# Antibody Fv changes against a Streptomyces transglycosylase SLT domain-containing protein

The starting design is an antibody Fv whose heavy chain (HC) and light chain (LC) sit across a helix and adjoining loop of the target, a Streptomyces transglycosylase SLT domain-containing protein.

Target: MRRRIRAVFIEAPDRAVAIADCQSFLDPPHILPNINGTRNWGLFQISDARLKELGGTPGKALDPEWNIHAAKRLWSRDRDFGDWPHCDRAFRGSPSPSPSP

Starting design: VH: EVQLQESGPSLVKPSQTLSLTCSVTGDEDTDISASWIRKFPGNKLEYMGYILLAGETNYHPSLKSRISITRDTSKNQHYLQLSSVTTEDTATYYCANGNFLYWGEGTLVTVSA VL: DIVLTQSPATLSVTPGDSVSLSCRASQSIITNLHWYQQKSHESPRLLIKYATMSLSGIPSRFSGSGSGTDFTLSINSVETEDFGMYFCQQRLNKLMTFGGGTKLEIK

A model of the two together, with the target as the first chain:
Amino acid sequence: MRRRIRAVFIEAPDRAVAIADCQSFLDPPHILPNINGTRNWGLFQISDARLKELGGTPGKALDPEWNIHAAKRLWSRDRDFGDWPHCDRAFRGSPSPSPSP
Amino acid sequence: EVQLQESGPSLVKPSQTLSLTCSVTGDEDTDISASWIRKFPGNKLEYMGYILLAGETNYHPSLKSRISITRDTSKNQHYLQLSSVTTEDTATYYCANGNFLYWGEGTLVTVSA
Amino acid sequence: DIVLTQSPATLSVTPGDSVSLSCRASQSIITNLHWYQQKSHESPRLLIKYATMSLSGIPSRFSGSGSGTDFTLSINSVETEDFGMYFCQQRLNKLMTFGGGTKLEIK
């Protein structure tokens, strides 16, 4: 699983793996409910709203290949992990190497 | 494949700190997130806490005042510390990876005077 | 806390019998229910993840079903190596919990 994530997130491979670890323990079938009755799906916990934007379904979101690429599309909007603010905040407290300016 | 092995003392006196090490080896990436689980006499399992790849920890609320989970990524080791132990902390202690696919063999820790 | 209640506590069977082990959650956990086997002097072994998904190398006689609050582990034609403890686990939130276990023993 980690190799598949790294192959897609070539710009930030370790950070992408750490985000997926935090979101799902790197386990593709992971599903969590939100307080508002919506759900988050799969490796990167893609929300119902983001699935609709990406033309996905819950079934696709549980497929690791689809989920990783969906996460890459979300990441590409701002070239950051802002769609995963809780797990991204935890990682920013850890990394040794500084990002390039 | 990843292999986990617990080590540490088998006997601890009440009020002392229990310290265990989980060593991770294998032919895959051994930089893992890890959980600690214990099994009491009478076959009851209790999740204790975890540490993520980024170092964030989560602890069971009943243990939060006494538990510390840390790691040393250069040694591929994770550490459990449980302070102020009582005889009720007598259990077999396991480490497991984040999705519980790989478990250590477990180590029995007896807390007695 | 999410409480998992396993029943029965003990199940005595003859090899070749088919059995069902129950796990009930105190609130909906969707499909975040995992089944473990633990034989004497061994560590737990993950059998079924996410209610129904068998791990590689698990015999086909083991199957899981259910969603929401009611979950079942089925063993079709119990074999002598199947005797031991069975635990369910939920991972819906960070406070993971285990059921009290079912002991599968020879009659």
């Amino acid at each position: 699983m980690r190799r598949r994530i790294r192959a897609v997130f070539i710009e930030a491979p370790d950070r992408a793996v750490a985000i997926a670890d935090c979101q799902s323990f790197l386990d593709p079938p992971h599903i969590l409910p939100n307080i508002n009755g919506t759900r988050n799906w799969g490796l990167f916990q893609i929300s119902d709203a983001r699935l609709k934007e990406l033309g996905g379904t819950p079934g696709k979101a549980l497929d690791p290949e689809w989920n990783i690429h969906a996460a890459k599309r979300l990441w590409s909007r701002d070239r950051d992990f802002g769609d995963w603010p809780h797990c991204d905040r935890a990682f920013r407290g850890s990394p040794s190497p500084s990002p390039s300016p | 494949e990843v292999q986990l092995q617990e080590s540490g003392p088998s006997l601890v006196k009440p009020s002392q700190t229990l310290s265990l090490t989980c060593s991770v080896t294998g032919d895959e990436d051994t930089d893992i997130s890890a959980s600690w689980i214990r099994k009491f006499p009478g076959n009851k399992l209790e999740y204790m806490g975890y540490i993520l790849l980024a170092g964030e920890t989560n602890y069971h609320p009943s243990l939060k005042s006494r538990i510390s989970i840390t790691r040393d990524t250069s040694k591929n080791q994770h550490y459990l510390q449980l302070s102020s132990v009582t005889t009720e902390d007598t259990a077999t202690y396991y480490c497991a990876n984040g999705n519980f696919l790989y478990w250590g063999e477990g180590t029995l820790v007896t807390v007695s005077a | 806390d999410i409480v998992l209640t396993q029943s029965p506590a003990t199940l005595s069977v003859t090899p070749g019998d088919s059995v069902s082990l129950s796990c009930r959650a105190s609130q909906s956990i969707i499909t975040n229910l995992h089944w473990y086997q633990q034989k004497s002097h061994e560590s737990p072994r993950l059998l079924i993840k996410y209610a129904t998904m068998s791990l590689s190398g698990i015999p086909s006689r083991f199957s899981g079903s259910g969603s929401g609050t009611d979950f079942t582990l089925s063993i079709n034609s119990v074999e002598t190596e199947d005797f031991g403890m069975y635990f369910c686990q939920q991972r819906l939130n960070k406070l993971m919990t285990f059921g009290g276990g079912t002991k599968l023993e020879i009659k």

Residues are numbered sequentially along each chain, not by an antibody scheme. HC CDR-H1 reaches target Arg2 and Asp21, while CDR-H2 lies against target Asp21, Cys22, Phe25, Ala90 and Phe91. The LC covers the target's loop from Phe25 to His30 and the following strand.

All structures and outcomes here are computed predictions, untested by experiment. Each mutant is compared with the template, the best design up to that point.

## HC p.Tyr50Val, HC p.Gly98Val and LC p.Met96Ile

This mutant is predicted to be deleterious. HC Tyr50 (CDR-H2) and LC Met96 (CDR-L3) both rest against target Phe25, and their shorter replacements lose it, as does HC Leu52. HC Val98 (CDR-H3) gains contact with the ring, apparently too little to compensate.

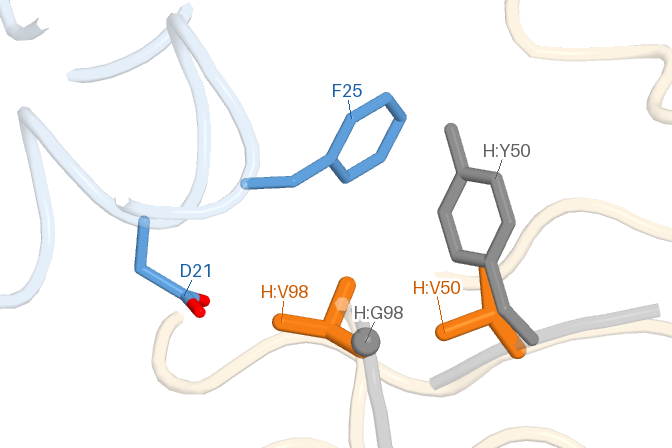
HC p.Gly98Val and p.Tyr50Val beside target Asp21 and Phe25, with old side chains gray, new ones orange and target residues blue. Each close-up shows one of several predicted models, with close polar atoms joined by dashes; the description keeps to bonds found in a majority of the models.

## LC p.Thr31Asn and LC p.Met96Phe

The pair is predicted to be beneficial and becomes the template. LC Phe96 keeps methionine's contact with target Phe25, and a rigid aromatic ring may fit there better. LC position 31 (CDR-L1) only grazes the target before and after, though its contribution cannot be separated.

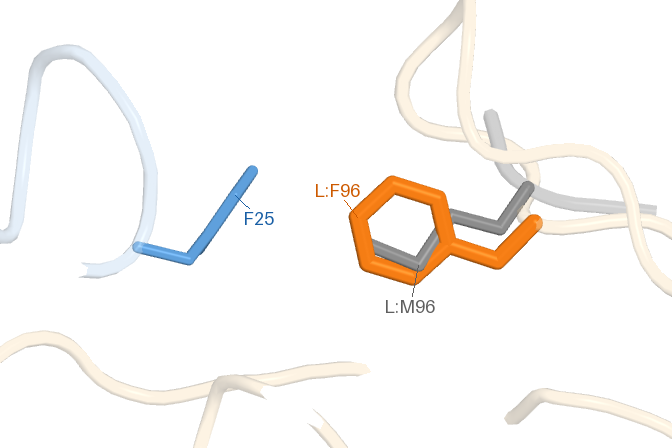
LC p.Met96Phe beside target Phe25.

## LC p.Tyr50Leu and LC p.Met53Trp

These CDR-L2 changes are predicted to be strongly deleterious. LC Tyr50 hydrogen-bonds to target Asp27 and His30 and lies against both and Pro29. Leucine, with no ring or hydroxyl, keeps only Pro29. LC Trp53 retains Pro29 and adds target Leu62, which seemingly cannot replace the polar contacts.

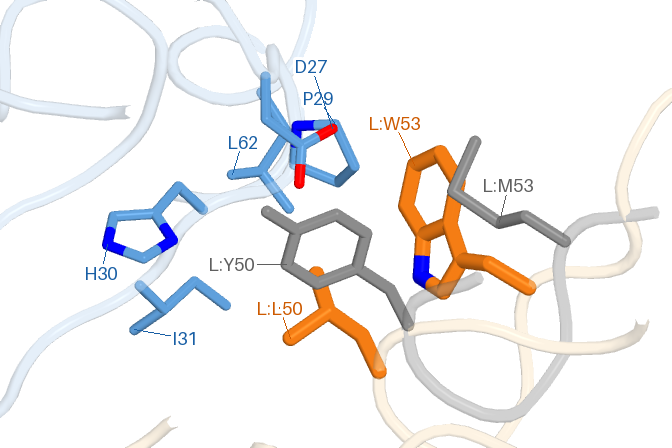
LC p.Tyr50Leu and p.Met53Trp with target Asp27, Pro29, His30, Ile31 and Leu62.

## HC p.Ile32Glu and HC p.Ser33Asn

A deleterious effect is predicted for this CDR-H1 pair. HC Glu32 forms a salt bridge with target Arg2, which isoleucine only brushes, and HC Asn33 preserves serine's hydrogen bond to target Asp21. HC Leu53 loses its template contact with Arg2, but the contacts do not clearly explain the result.

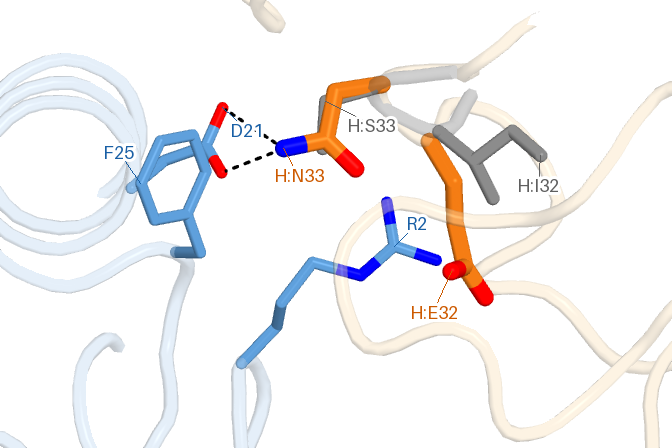
HC p.Ser33Asn and p.Ile32Glu with target Arg2, Asp21 and Phe25.

## HC p.Asp31Ser, HC p.Leu52Asn and LC p.Leu92Phe

Together these are predicted to be strongly deleterious. HC Ser31 keeps the backbone hydrogen bond to target Arg2. LC Phe92 (CDR-L3) stays on target Pro33, although LC Ile30 leaves it. The likeliest cost is polar HC Asn52, which gives up leucine's hydrophobic packing against target Cys22 and Phe25.

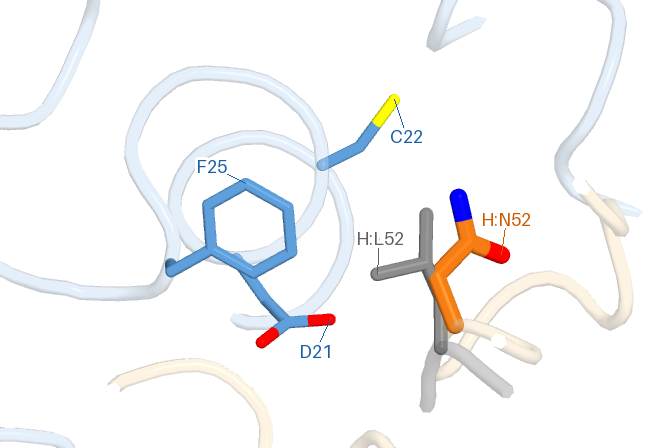
HC p.Leu52Asn with target Asp21, Cys22 and Phe25.

## HC p.Leu52Trp and HC p.Leu53Trp

Two tryptophans in CDR-H2 are predicted to be strongly deleterious. HC Trp52 still reaches target Cys22 and Phe25, but HC Trp53 trades target Arg2 and Asp21, including the backbone hydrogen bond to Asp21, for Ala18 and Phe91. The whole Fv shifts, suggesting too much bulk beside this helix.

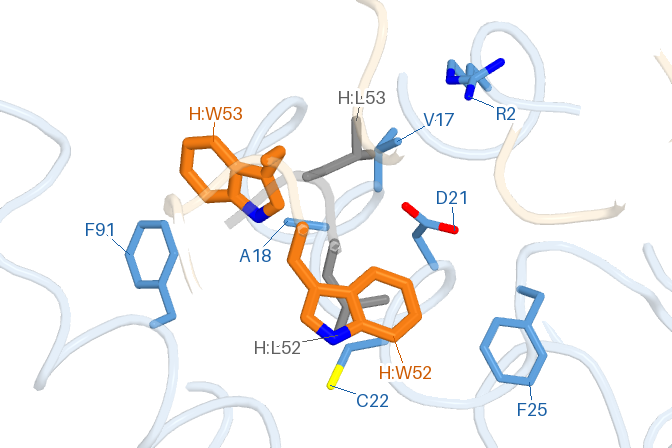
HC p.Leu52Trp and p.Leu53Trp with target Arg2, Val17, Ala18, Asp21, Cys22, Phe25 and Phe91.

## LC p.Lys49Asn and LC p.Tyr50Phe

The mutant is predicted to be deleterious. Framework residue LC Lys49 forms a salt bridge with target Asp27 that uncharged asparagine cannot. LC Phe50 preserves the ring packing but loses both hydroxyl hydrogen bonds. Shape alone seems insufficient at this loop.

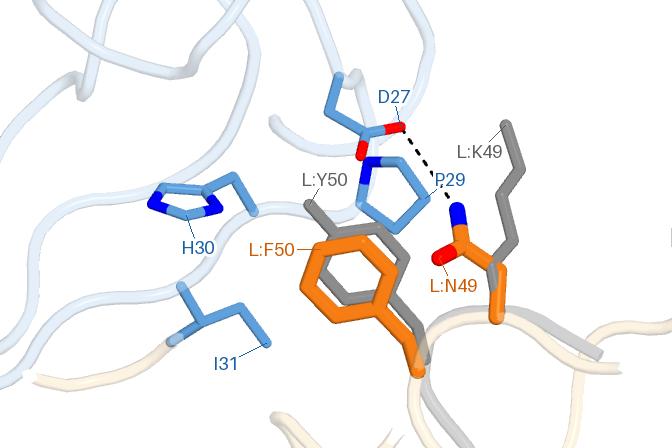
LC p.Tyr50Phe and p.Lys49Asn with target Asp27, Pro29, His30 and Ile31.

## HC p.Asp29Glu, LC p.Asn31Asp and LC p.Lys49Arg

This combination is predicted to be deleterious. In the template, HC Asp29 pairs with target Arg2 and Arg6, whereas the longer glutamate holds only Arg6, a possible cause. LC Arg49 keeps the bridge to target Asp27 and adds Pro29, while LC Asp31 stays peripheral.

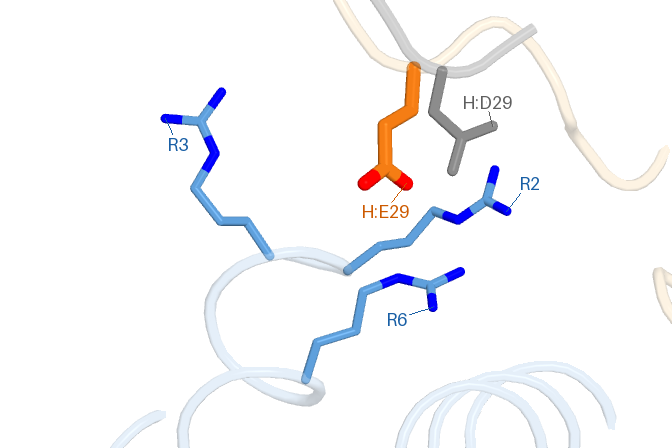
HC p.Asp29Glu with target Arg2, Arg3 and Arg6.

## HC p.Leu53Phe and LC p.Leu92His

The prediction here is strongly deleterious. HC Phe53 lies against target Ala18 and Asp21 but, like tryptophan, loses Arg2 and the backbone hydrogen bond to Asp21. LC His92 still meets target Pro33, though a polar ring may suit that nonpolar surface less well.

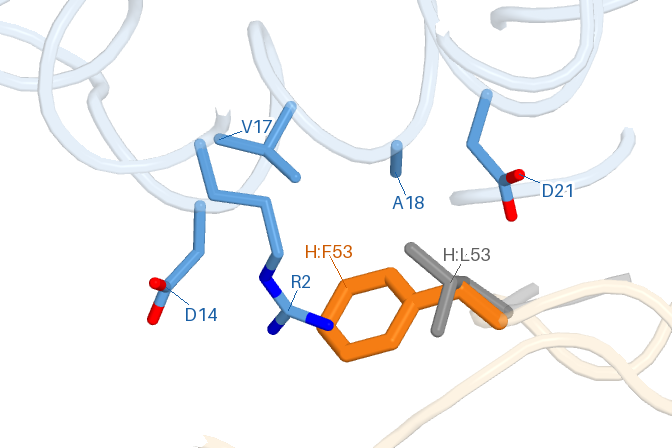
HC p.Leu53Phe with target Arg2, Asp14, Val17, Ala18 and Asp21.

## LC p.Tyr50Leu and LC p.Leu92Phe

This pairing is predicted to be strongly deleterious. No reliable placement on the target emerges, so new contacts cannot be read. Removing tyrosine's hydrogen bonds to target Asp27 and His30 plausibly contributes.

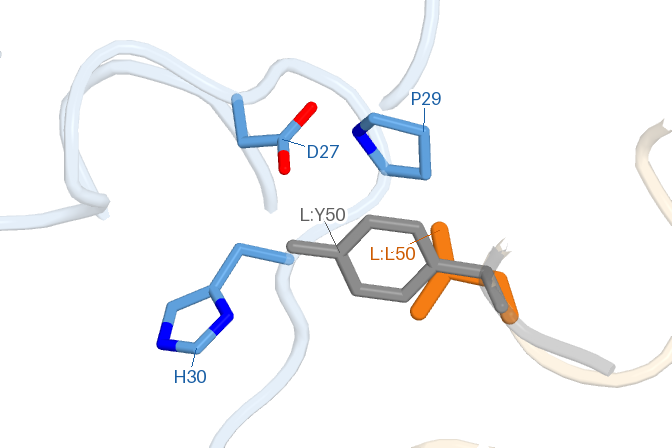
LC p.Tyr50Leu overlaid on the template's pose, with target Asp27, Pro29 and His30.

## HC p.Leu52Trp, LC p.Asn31Trp and LC p.Asn32Ile

These changes are predicted to be strongly deleterious, and the binding position is uncertain. They add bulk in both chains and remove the LC Asn32 side chain, which hydrogen-bonds to the target Ile31 backbone. Which matters most is unresolved.

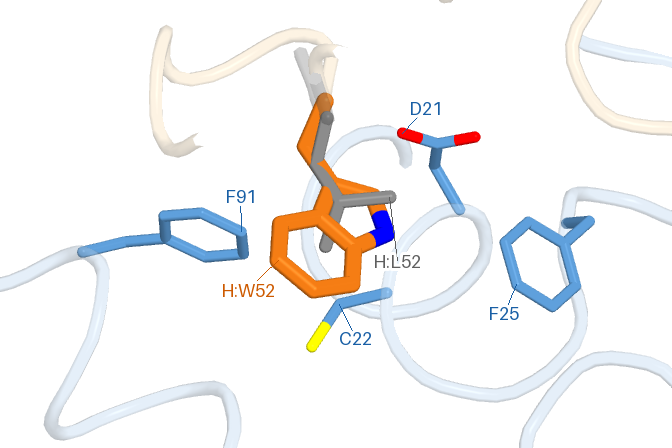
HC p.Leu52Trp with target Asp21, Cys22, Phe25 and Phe91.

## LC p.Asn31Ser and LC p.Tyr50His

The predicted effect is deleterious. LC His50 retains ring packing and the hydrogen bond to target Asp27, but not the one to His30, perhaps because it is shorter than tyrosine. LC Ser31 merely skims target Ile31.

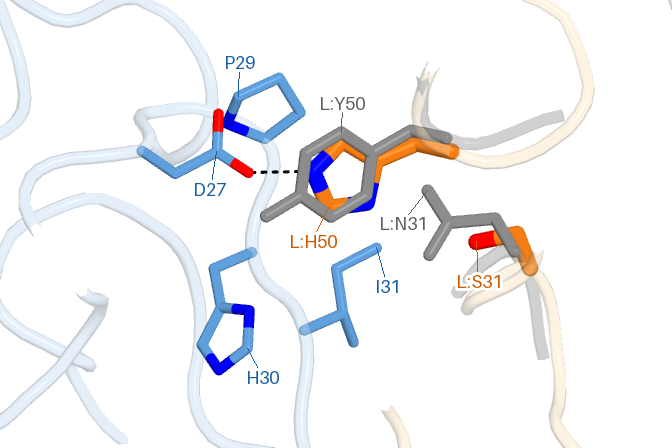
LC p.Tyr50His and p.Asn31Ser with target Asp27, Pro29, His30 and Ile31.

## HC p.Leu52Trp and HC p.Gly98Thr

This mutant is predicted to be deleterious. HC Trp52 keeps target Cys22 but exchanges Phe25 for Ala90, while HC Thr98 moves onto Phe25. HC Leu53 trades target Arg2 for Val17 and Ala18, hinting that the larger residues disturb the fit of CDR-H2.

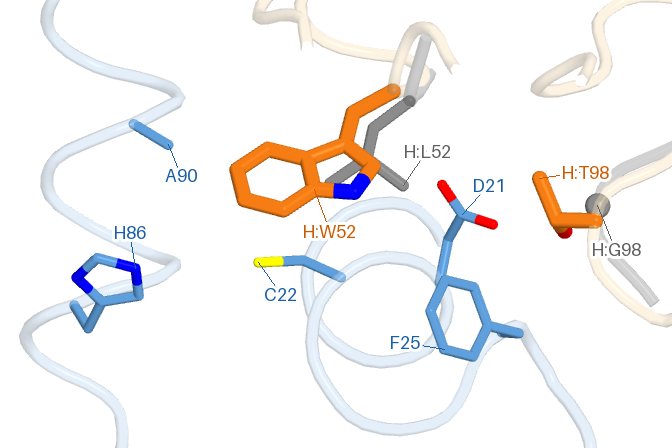
HC p.Leu52Trp and p.Gly98Thr with target Asp21, Cys22, Phe25, His86 and Ala90.

## HC p.Leu101Glu and LC p.Lys94Arg

The two are predicted to be beneficial, and both enter the template. Neither original residue holds a stable contact. LC Arg94 (CDR-L3) now lies against target Phe25 and hydrogen-bonds to the backbone of Cys22 and Gln23, as a flat, multi-donor guanidinium group can. This probably drives the gain, since HC Glu101 (CDR-H3) brings a like charge near target Asp27.

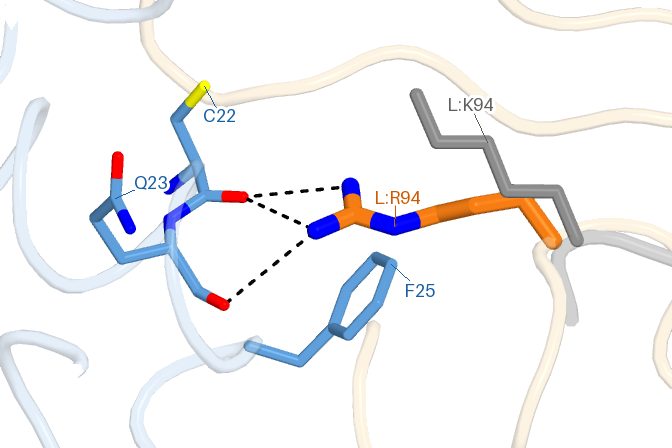
LC p.Lys94Arg with target Cys22, Gln23 and Phe25.

## HC p.Asn99Asp and LC p.Arg94Lys

This pair is predicted to be strongly deleterious. Restoring lysine removes all of arginine's contacts. HC Asp99 (CDR-H3) presses a negative charge against target Asp27, which asparagine hardly meets, and HC Glu101 is no longer close to it. Both lost bonds and repulsion could contribute.

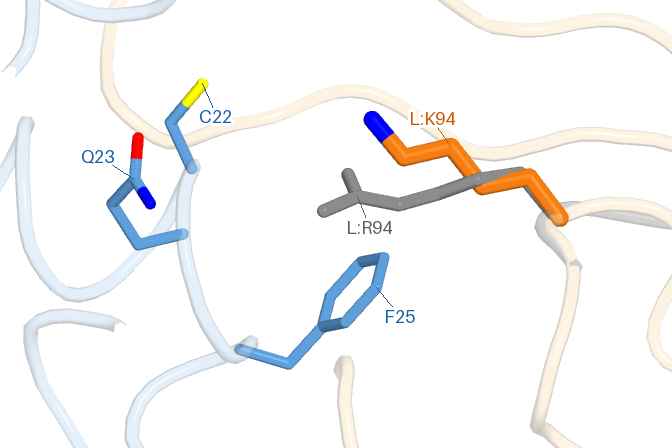
LC p.Arg94Lys with target Cys22, Gln23 and Phe25.

## LC p.Ile29Val, LC p.Ile30Ser and LC p.Asn93Thr

These changes are predicted to be beneficial and are carried forward. LC Ser30 (CDR-L1) keeps target Pro33 but loses Arg39, and LC positions 29 and 93 have no lasting target contact. HC Asp29 gains a backbone hydrogen bond to target Arg2, and HC Asn99 settles against target Asp27. However, LC Asn32 loses its hydrogen bond, LC Arg91 its bridge to Asp27 and HC Leu53 its Arg2 contact, so the gain has no obvious explanation.

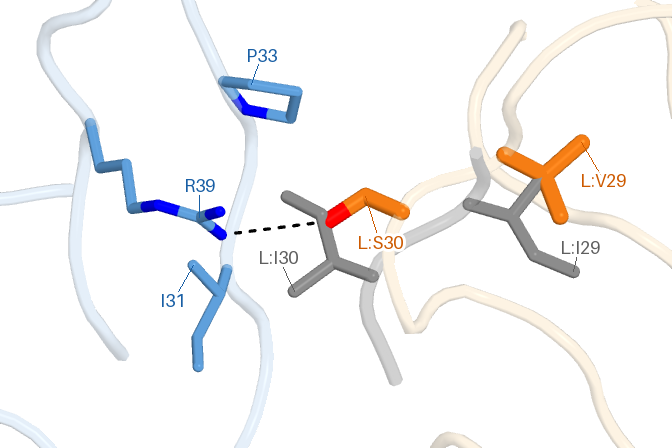
LC p.Ile30Ser and p.Ile29Val with target Ile31, Pro33 and Arg39.

## The resulting design

The best design carries HC p.Leu101Glu and LC p.Ile29Val, p.Ile30Ser, p.Thr31Asn, p.Asn93Thr, p.Lys94Arg and p.Met96Phe. It is predicted to be far better than the start, with a confidently modelled interface.

Final design: VH: EVQLQESGPSLVKPSQTLSLTCSVTGDEDTDISASWIRKFPGNKLEYMGYILLAGETNYHPSLKSRISITRDTSKNQHYLQLSSVTTEDTATYYCANGNFEYWGEGTLVTVSA VL: DIVLTQSPATLSVTPGDSVSLSCRASQSVSNNLHWYQQKSHESPRLLIKYATMSLSGIPSRFSGSGSGTDFTLSINSVETEDFGMYFCQQRLTRLFTFGGGTKLEIK

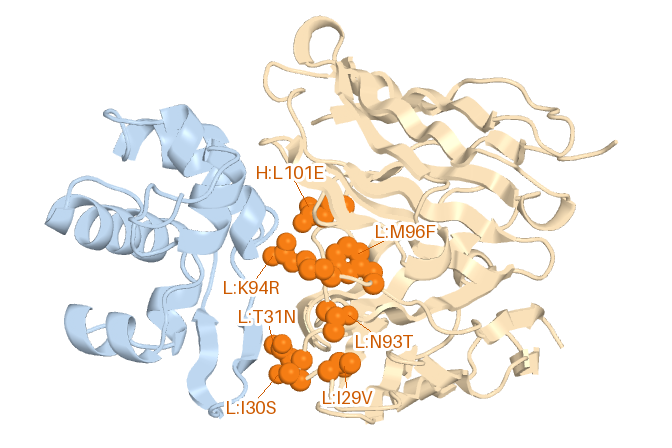
The final complex, with the target pale blue, the binder pale orange and side chains differing from the start as orange spheres.

## What this target wants

Every mutant combines changes, so preferences at single positions are inferences.

The predictions favor enclosing target Phe25 with HC Tyr50, HC Leu52, LC Phe96 and LC Arg94, whose guanidinium also reaches the target backbone at Cys22. At the target's Asp27 to His30 loop, they favor a positive charge at LC 49 and tyrosine, with both ring and hydroxyl, at LC 50.

Target Arg2 and Arg3 pair with acidic HC Asp29 and Glu28, and target Asp21 with HC Ser33 and the HC Leu53 backbone. Leucine is favored at HC 52 and 53, and at LC 92 against target Pro33, where a small residue at LC 30 suffices.

The predictions argue against large aromatics at HC 52 or 53, a polar residue at HC 52, and short branched side chains at HC 50 or LC 96. They also discourage an acid at HC 99 directly against target Asp27, although HC Glu101 is tolerated nearby.